Designing an antibody against a Thermocladium VapC9 protein

The target is the VapC9 PIN-like domain-containing protein from Thermocladium: MGKRYLIKIPLVLFDTSALLLSFREGINLLNRVSEIVDGTYVPVVTRAVLEELDKLARYGSPRMRHSVESIKSIINDNFAVADVGGDADESIMKFSANHKCVVVTCDMELKHKLERMGVEVIYFRKSSRRFESDF

The starting antibody Fv, with heavy (HC) and light (LC) chains each numbered sequentially, is: VH: QVQLQESGPGLVEPSGTLSLTCAVSGGSISSRYFWTWVRQTPGTGLEWIGEIASDGSPEYNPSLKSRVTISVDKSKNQFSLKLSSVIAADTAAYYCARIDKRRPYIDYWGQGTLVTVSS VL: DIQMTQSPSSLSASVGDRVSITCRASQNIYNNLNWYQQKPGKAPKLLINAEYQRASGVPSRVSGSGSGTDFTLTISSLQSEDFATYYCQQFYGGQLTFGQGTKVEIK

Folding the sequences together gives this model.
């Protein structure tokens, strides 16, 4: 009888920039993240990220509104929502300080802040045109 | 065994530019780490100056940001500090250092080099 | 900007004493705090990380506690090698900030 294995299912937090870029580029982001973390994970957005998406739809082009509607449908079907205070970036920082997680973002400034706190970041590498992790 | 070694002039005139280089040996400048500068004075203790990732992206202490440039040269396995418009308060021991992104503390320090700002 | 206020700035103690050093952050930094020890003429070295794990070679008489804004380093029975300067260092968000240091001197 082999040893029992304890499976830890990671939380993966998505910011607005990653969701928008993946939709615009036709990237299956949920699948790509599964490849990077090597298995099942719980996709998460903060409420502030949802609110940021709503603002982009309200003040953006008709194309942006269609993008946000599609993204929100995917979120409703697949994501947990974390109710954490602050604006979108601040809410991601606060969640990451309180929960072990991976963050998916195209924002290099947010990436540096998260990495400084020891948080793994999955980001879009322009040279390879793919989401990657340096971890 | 990773080693960090500071080099550069130990004396800088007021209004001049402090310029230091950190040579990395026993390991390479890679994306796993932040490459960091810290200084120390007897009166103020340790002060983080800033850091740079291997892709050249820096982050600076806001109090020094207008005068600081940190850069990296992966081909020479070195990173550097320039502090412009120096004043007497910039007299300090300057350390280069490395932060492991996965364990965000300084895991290796250079020996430190004293830089004096005097006329 | 996050300021770290460390107290006391210095203390005098004898071998065998219990000493405590406190560090207060100007805002919630959760547990994002490290402790460093520095002896004269040497670079600082990690003492206790944010998970309260001692660095290699650090004896069990040295421990850290706290979260949020208030943090404490405790040396339960001071030894001759513990006379040094101690720094806390926060790493929440985009900046690294050190406390001003606590010098532990022999009485």
């Amino acid at each position: 009888m082999g040893k029992r294995y304890l499976i830890k299912i990671p939380l993966v937090l998505f910011d607005t920039s990653a969701l928008l870029l993946s939709f615009r580029e036709g990237i299956n982001l949920l699948n790509r993240v599964s490849e990077i973390v090597d298995g099942t994970y719980v996709p998460v957005v903060t409420r502030a990220v949802l609110e940021e998406l709503d603002k982009l739809a309200r003040y953006g082009s008709p194309r942006m509104r269609h993008s946000v509607e599609s993204i929100k449908s995917i979120i409703n079907d697949n994501f947990a929502v974390a109710d954490v205070g602050g604006d979108a970036d601040e809410s991601i920082m606060k969640f990451s300080a309180n929960h072990k997680c991976v963050v998916v973002t195209c924002d290099m400034e947010l990436k540096h802040k998260l990495e400084r706190m020891g948080v793994e970041v999955i980001y879009f590498r322009k040279s390879s045109r793919r989401f990657e992790s340096d971890f | 065994q990773v080693q960090l070694q500071e080099s550069g002039p130990g004396l800088v005139e007021p209004s001049g530019t402090l310029s230091l280089t950190c040579a990395v040996s026993g390991g390479s400048i890679s994306s796993r780490y932040f490459w960091t500068w810290v200084r120390q004075t007897p009166g103020t203790g340790l002060e983080w100056i800033g850091e740079i990732a291997s892709d050249g992206s820096p982050e600076y202490n806001p109090s020094l940001k207008s005068r600081v440039t940190i850069s990296v040269d992966k081909s020479k396995n070195q990173f550097s500090l320039k502090l412009s418009s120096v004043i007497a308060a910039d007299t300090a021991a300057y350390y280069c250092a490395r932060i492991d992104k996965r364990r965000p503390y300084i895991d290796y320090w250079g020996q430190g080099t004293l830089v004096t700002v005097s006329s | 900007d996050i300021q770290m206020t460390q107290s006391p700035s210095s203390l005098s103690a004898s071998v065998g004493d219990r000493v405590s050093i406190t560090c207060r952050a100007s805002q919630n930094i959760y547990n994002n705090l490290n402790w460093y020890q520095q002896k004269p003429g040497k670079a600082p070295k990690l003492l206790i990380n944010a998970e309260y794990q001692r660095a290699s070679g650090v004896p069990s008489r040295v421990s850290g506690s706290g979260s949020g804004t208030d943090f404490t380093l405790t040396i339960s029975s001071l030894q001759s090698e513990d006379f040094a300067t101690y720094y806390c260092q926060q790493f929440y968000g985009g900046q690294l900030t050190f406390g001003q240091g606590t010098k532990v001197e022999i009485k």

All structures here are modeled, so every effect on binding is a prediction rather than a measurement.

Do HC S57→Y and LC Q95→P tend to improve or spoil predicted binding? They seem to do neither. In CDR-H2, tyrosine rests against the target's H112 as serine did, and in CDR-L3, proline only grazes the target's R116, like glutamine before it. The starting design remains the running best.

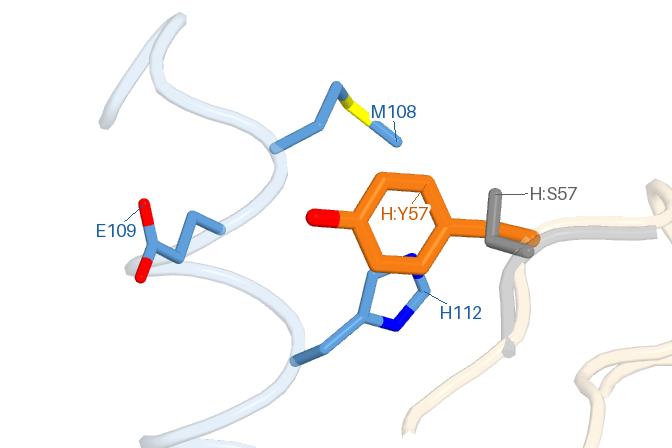
HC S57→Y beside target M108, E109 and H112, with the old side chain gray, the new one orange and the target blue. Dashes in these pictures mark polar contacts in a single prediction; the discussion ignores those that don't recur across predictions.

Does pairing LC Y92→I with LC G93→S, both in CDR-L3, compromise binding? Yes, the model says it does. Isoleucine keeps tyrosine's contact with target A97 but misses M117, and serine loses glycine's light touches nearby. HC P104 also leaves M117. New polar contacts form on the HC, but apparently cannot offset the exposed methionine.

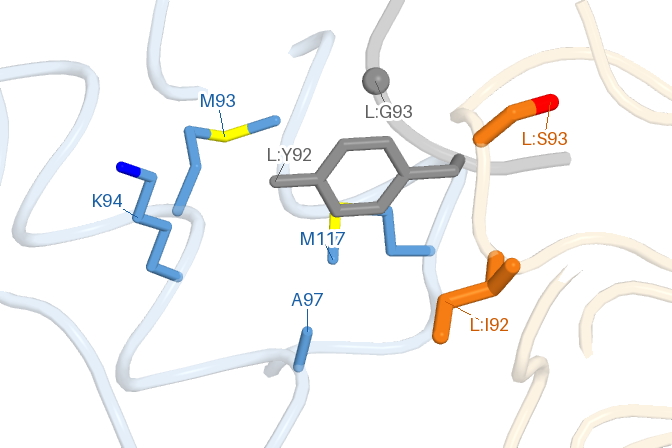
LC Y92→I and G93→S with target M93, K94, A97 and M117.

Would a variant with HC F34→P and LC G94→N bind less well than the running best? Yes, far less well by prediction, with no reliable docking arrangement. The CDR-H1 phenylalanine had lain against target E115 and R116, and the CDR-L3 glycine had brushed K113 and R116. Losing the ring or distorting either loop could be responsible.

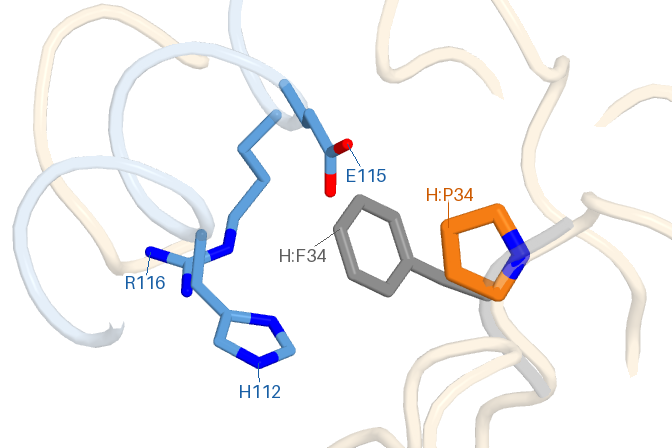
HC F34→P laid onto the earlier design's pose, near target H112, E115 and R116.

Are HC E51→P and HC R102→Y expected to help or harm binding? They harm it badly, and the model cannot place the antibody with confidence. The substitutions remove a CDR-H2 salt bridge to target R116 and a CDR-H3 arginine that lay against F135. Proline may also disturb the backbone.

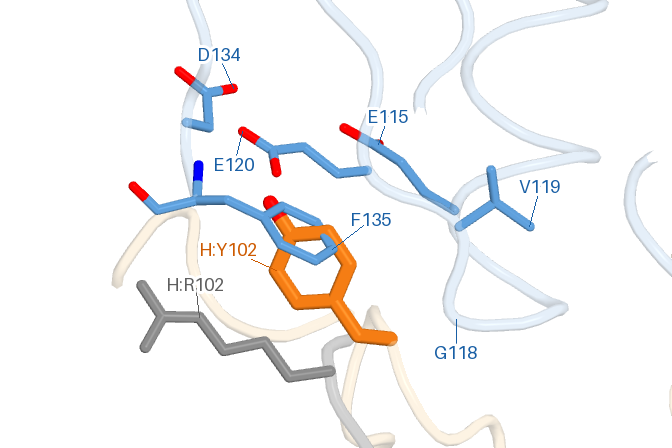
HC R102→Y laid onto the earlier design's pose, near target E115, E120, D134 and F135.

Do HC S31→R and LC Y30→M compromise predicted binding? No, they roughly match the running best, which stays. In CDR-H1, serine barely reached target D134, whereas arginine forms salt bridges with E132 and D134, though close to the positive R125. In CDR-L1, methionine only skims A97 and N98, which tyrosine covered, and two contacts with M117 disappear. Gains and losses may cancel.

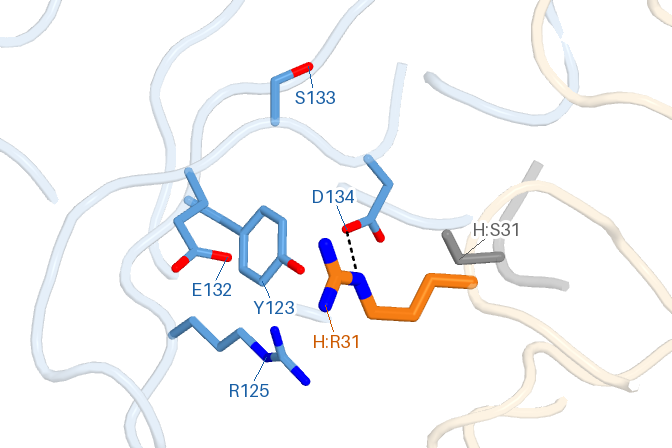
HC S31→R with target R125, E132 and D134.

Would HC S57→Y with LC L96→I bind less well? No, this variant is predicted to bind better and becomes the running best. Tyrosine now spans target M108 as well as H112, while the CDR-L3 isoleucine meets R116 as leucine did. Broader coverage may help, but the same tyrosine brought no gain alongside LC Q95→P, so it cannot take sole credit.

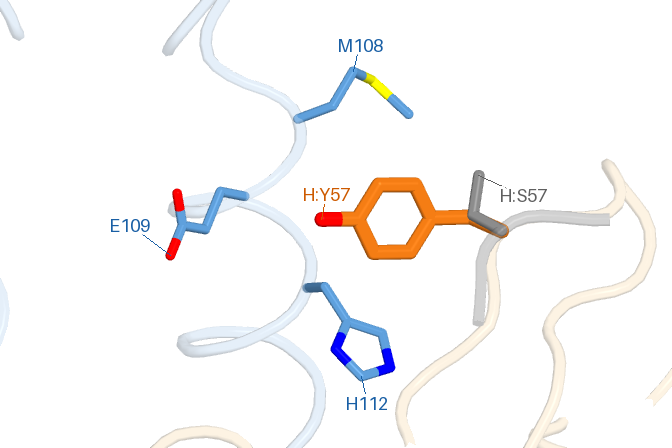
HC S57→Y with target M108, E109 and H112.

Do HC S31→K and LC E51→A tend to improve or spoil modeled binding? They improve it, and both carry forward. Lysine turns serine's faint touch on target D134 into a salt bridge, despite the nearby R125. That charge pairing is a plausible reason, although LC position 51 in CDR-L2, which makes no lasting contact either way, could contribute indirectly.

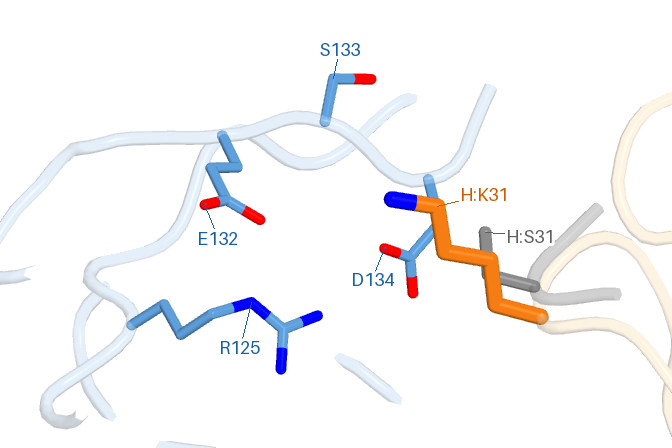
HC S31→K with target R125, E132 and D134.

Do HC P58→E and LC G93→T compromise binding relative to this running best? Yes, predicted binding falls. The CDR-H2 glutamate loses proline's slight contact with target R116. Threonine grazes only R116, where glycine also approached M93, K113 and M117, and the salt bridge from HC K101 to D134 breaks. Both replacements of LC G93 accompany losses, suggesting that this loop prefers glycine.

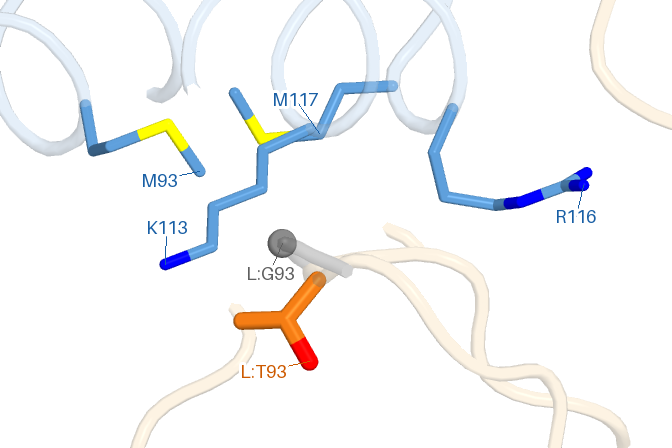
LC G93→T with target M93, K113, R116 and M117.

Would the HC D55→N and HC R102→Y variant bind less well? Yes, that is the prediction. The CDR-H2 asparagine loses aspartate's faint contact with target H112. Tyrosine lies against E120 and F135 but gives up arginine's hydrogen bond to the F135 backbone, and HC K101 parts from D134. The polar hold on the target's tail may matter more than added ring contact.

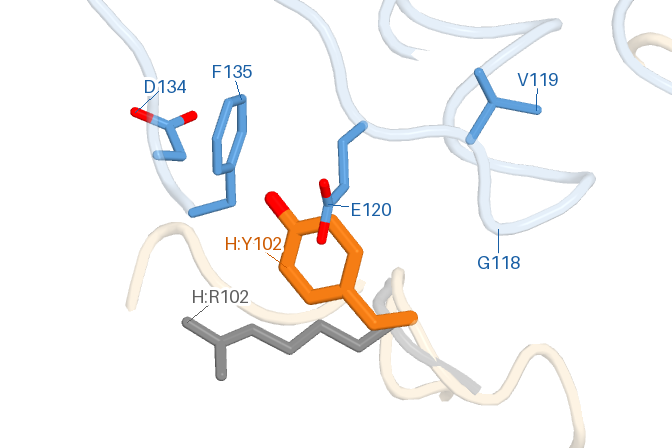
HC R102→Y with target G118, E120, D134 and F135.

Do HC A53→L and LC Y30→R improve or spoil predicted binding? They spoil it severely. The CDR-H2 leucine loses alanine's slight touch on target H112. Arginine trades tyrosine's cover of A97 and N98 for a hydrogen bond to N98, and HC R102 loses its bond to F135. Positive charge may suit this lysine-bearing helix poorly, but the contacts hardly explain so large a drop.

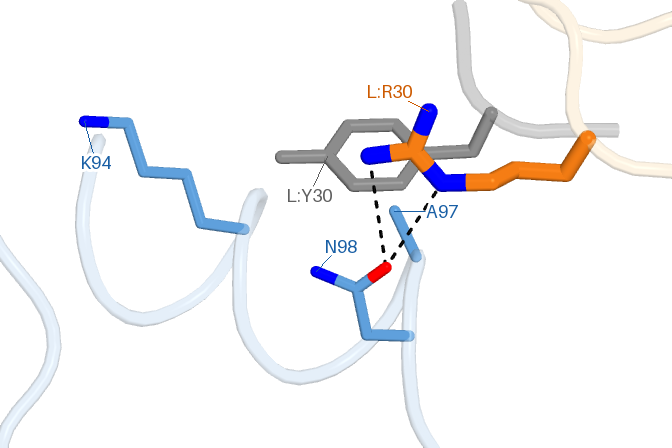
LC Y30→R with target K94, A97 and N98.

Do LC N32→L and LC F91→Y compromise binding? No, they are a predicted improvement and join the running best. In CDR-L1, leucine settles against target M117, which asparagine scarcely reached, and the CDR-L3 tyrosine preserves phenylalanine's contact with it. HC D55 also gains a hydrogen bond to H112. A snugger hydrophobic pocket for the methionine is a likely explanation.

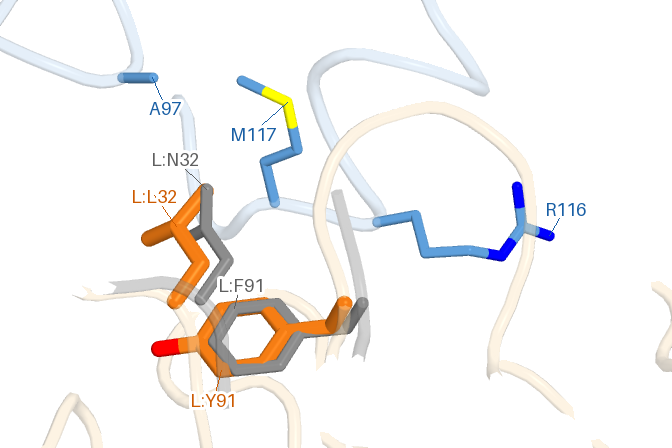
LC N32→L and F91→Y with target A97, R116 and M117.

Would HC Y105→G with LC L32→N bind less well? Yes, the model expects so. Restoring asparagine leaves only glancing contact with target A97 and M117, while HC K31 loses a salt bridge to E132 and HC D55 its bond to H112. This fits a useful role for leucine, though HC Y105, without steadily touching the target, may brace CDR-H3.

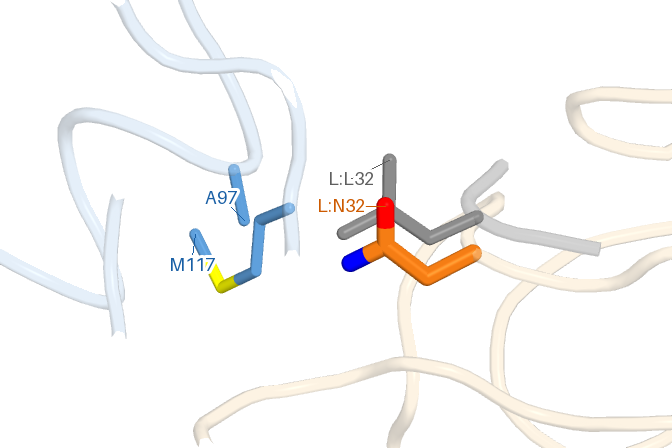
LC L32→N with target A97 and M117.

Do HC E51→S and LC G94→D tend to strengthen or weaken computed binding? They weaken it. Serine abandons glutamate's salt bridge to target R116. Aspartate keeps glycine's backbone hydrogen bond to R116 and pairs with K113, and HC E59 now bridges to R116, but polar links to H112, E132 and F135 vanish. New charge pairs apparently do not repay those losses.

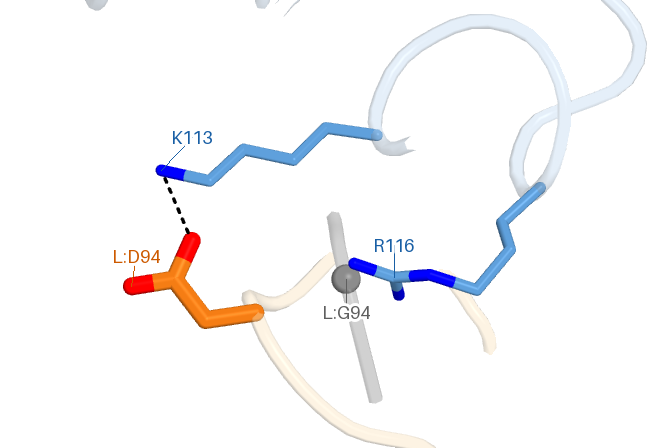
LC G94→D with target K113 and R116.

Do LC N31→T and LC Y92→K compromise predicted binding? Yes, they do. The CDR-L1 threonine loses asparagine's slight contact with target A97. Lysine barely reaches M117, where tyrosine covered both it and A97, and HC R102 loses its hydrogen bond to F135. As with isoleucine earlier, a side chain without the ring seems to cover this nonpolar patch poorly.

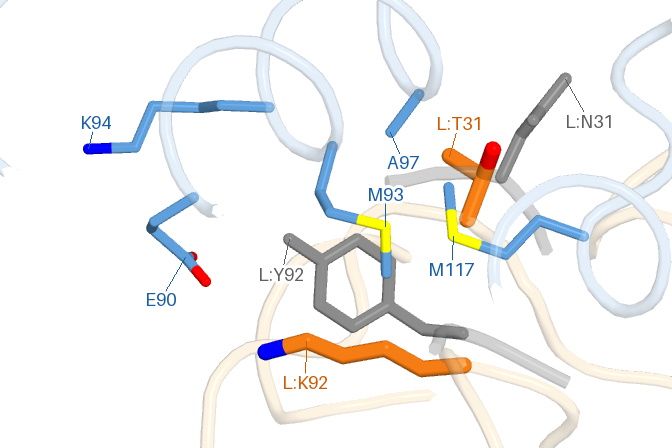
LC Y92→K and N31→T with target M93, K94, A97 and M117.

Would HC F34→I with LC Y91→S bind less well than the running best? Yes, less well in the model. Isoleucine keeps phenylalanine's contact with target R116 but loses E115, and serine only brushes R116 and M117 instead of pressing against the methionine. Both smaller side chains probably leave gaps.

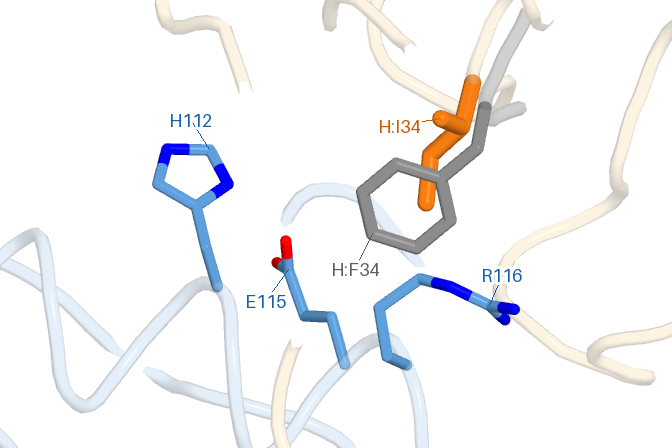
HC F34→I with target H112, E115 and R116.

The best design overall carries HC S31→K and S57→Y with LC N32→L, E51→A, F91→Y and L96→I. It has a confidently modeled interface and is predicted to bind far better than the start.

Its sequence is: VH: QVQLQESGPGLVEPSGTLSLTCAVSGGSISKRYFWTWVRQTPGTGLEWIGEIASDGYPEYNPSLKSRVTISVDKSKNQFSLKLSSVIAADTAAYYCARIDKRRPYIDYWGQGTLVTVSS VL: DIQMTQSPSSLSASVGDRVSITCRASQNIYNLLNWYQQKPGKAPKLLINAAYQRASGVPSRVSGSGSGTDFTLTISSLQSEDFATYYCQQYYGGQITFGQGTKVEIK

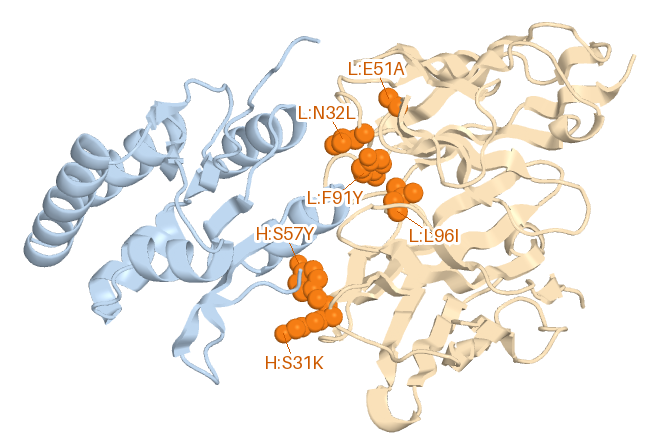
The final complex, with the target pale blue, the binder pale orange and side chains that differ from the start as orange spheres.

Although paired substitutions leave individual credit uncertain, the predictions favor a binder centered on the target's helical R116 and M117. R116 suits an acid at HC 51 and an aromatic ring at HC 34, with LC G94 supplying a backbone hydrogen bond. M117 and the neighboring A97 suit hydrophobic cover from leucine at LC 32, rings at LC 30, 91 and 92, and HC P104. H112 accepts tyrosine at HC 57 and a hydrogen bond from HC D55.

The target's acidic E115, E132 and D134 favor lysines at HC 31 and 101, while arginine at HC 102 holds the F135 backbone. The predictions argue against prolines at HC 34 or 51, replacing the glycines at LC 93 and 94, and swapping the interface's aromatic rings for small or charged side chains.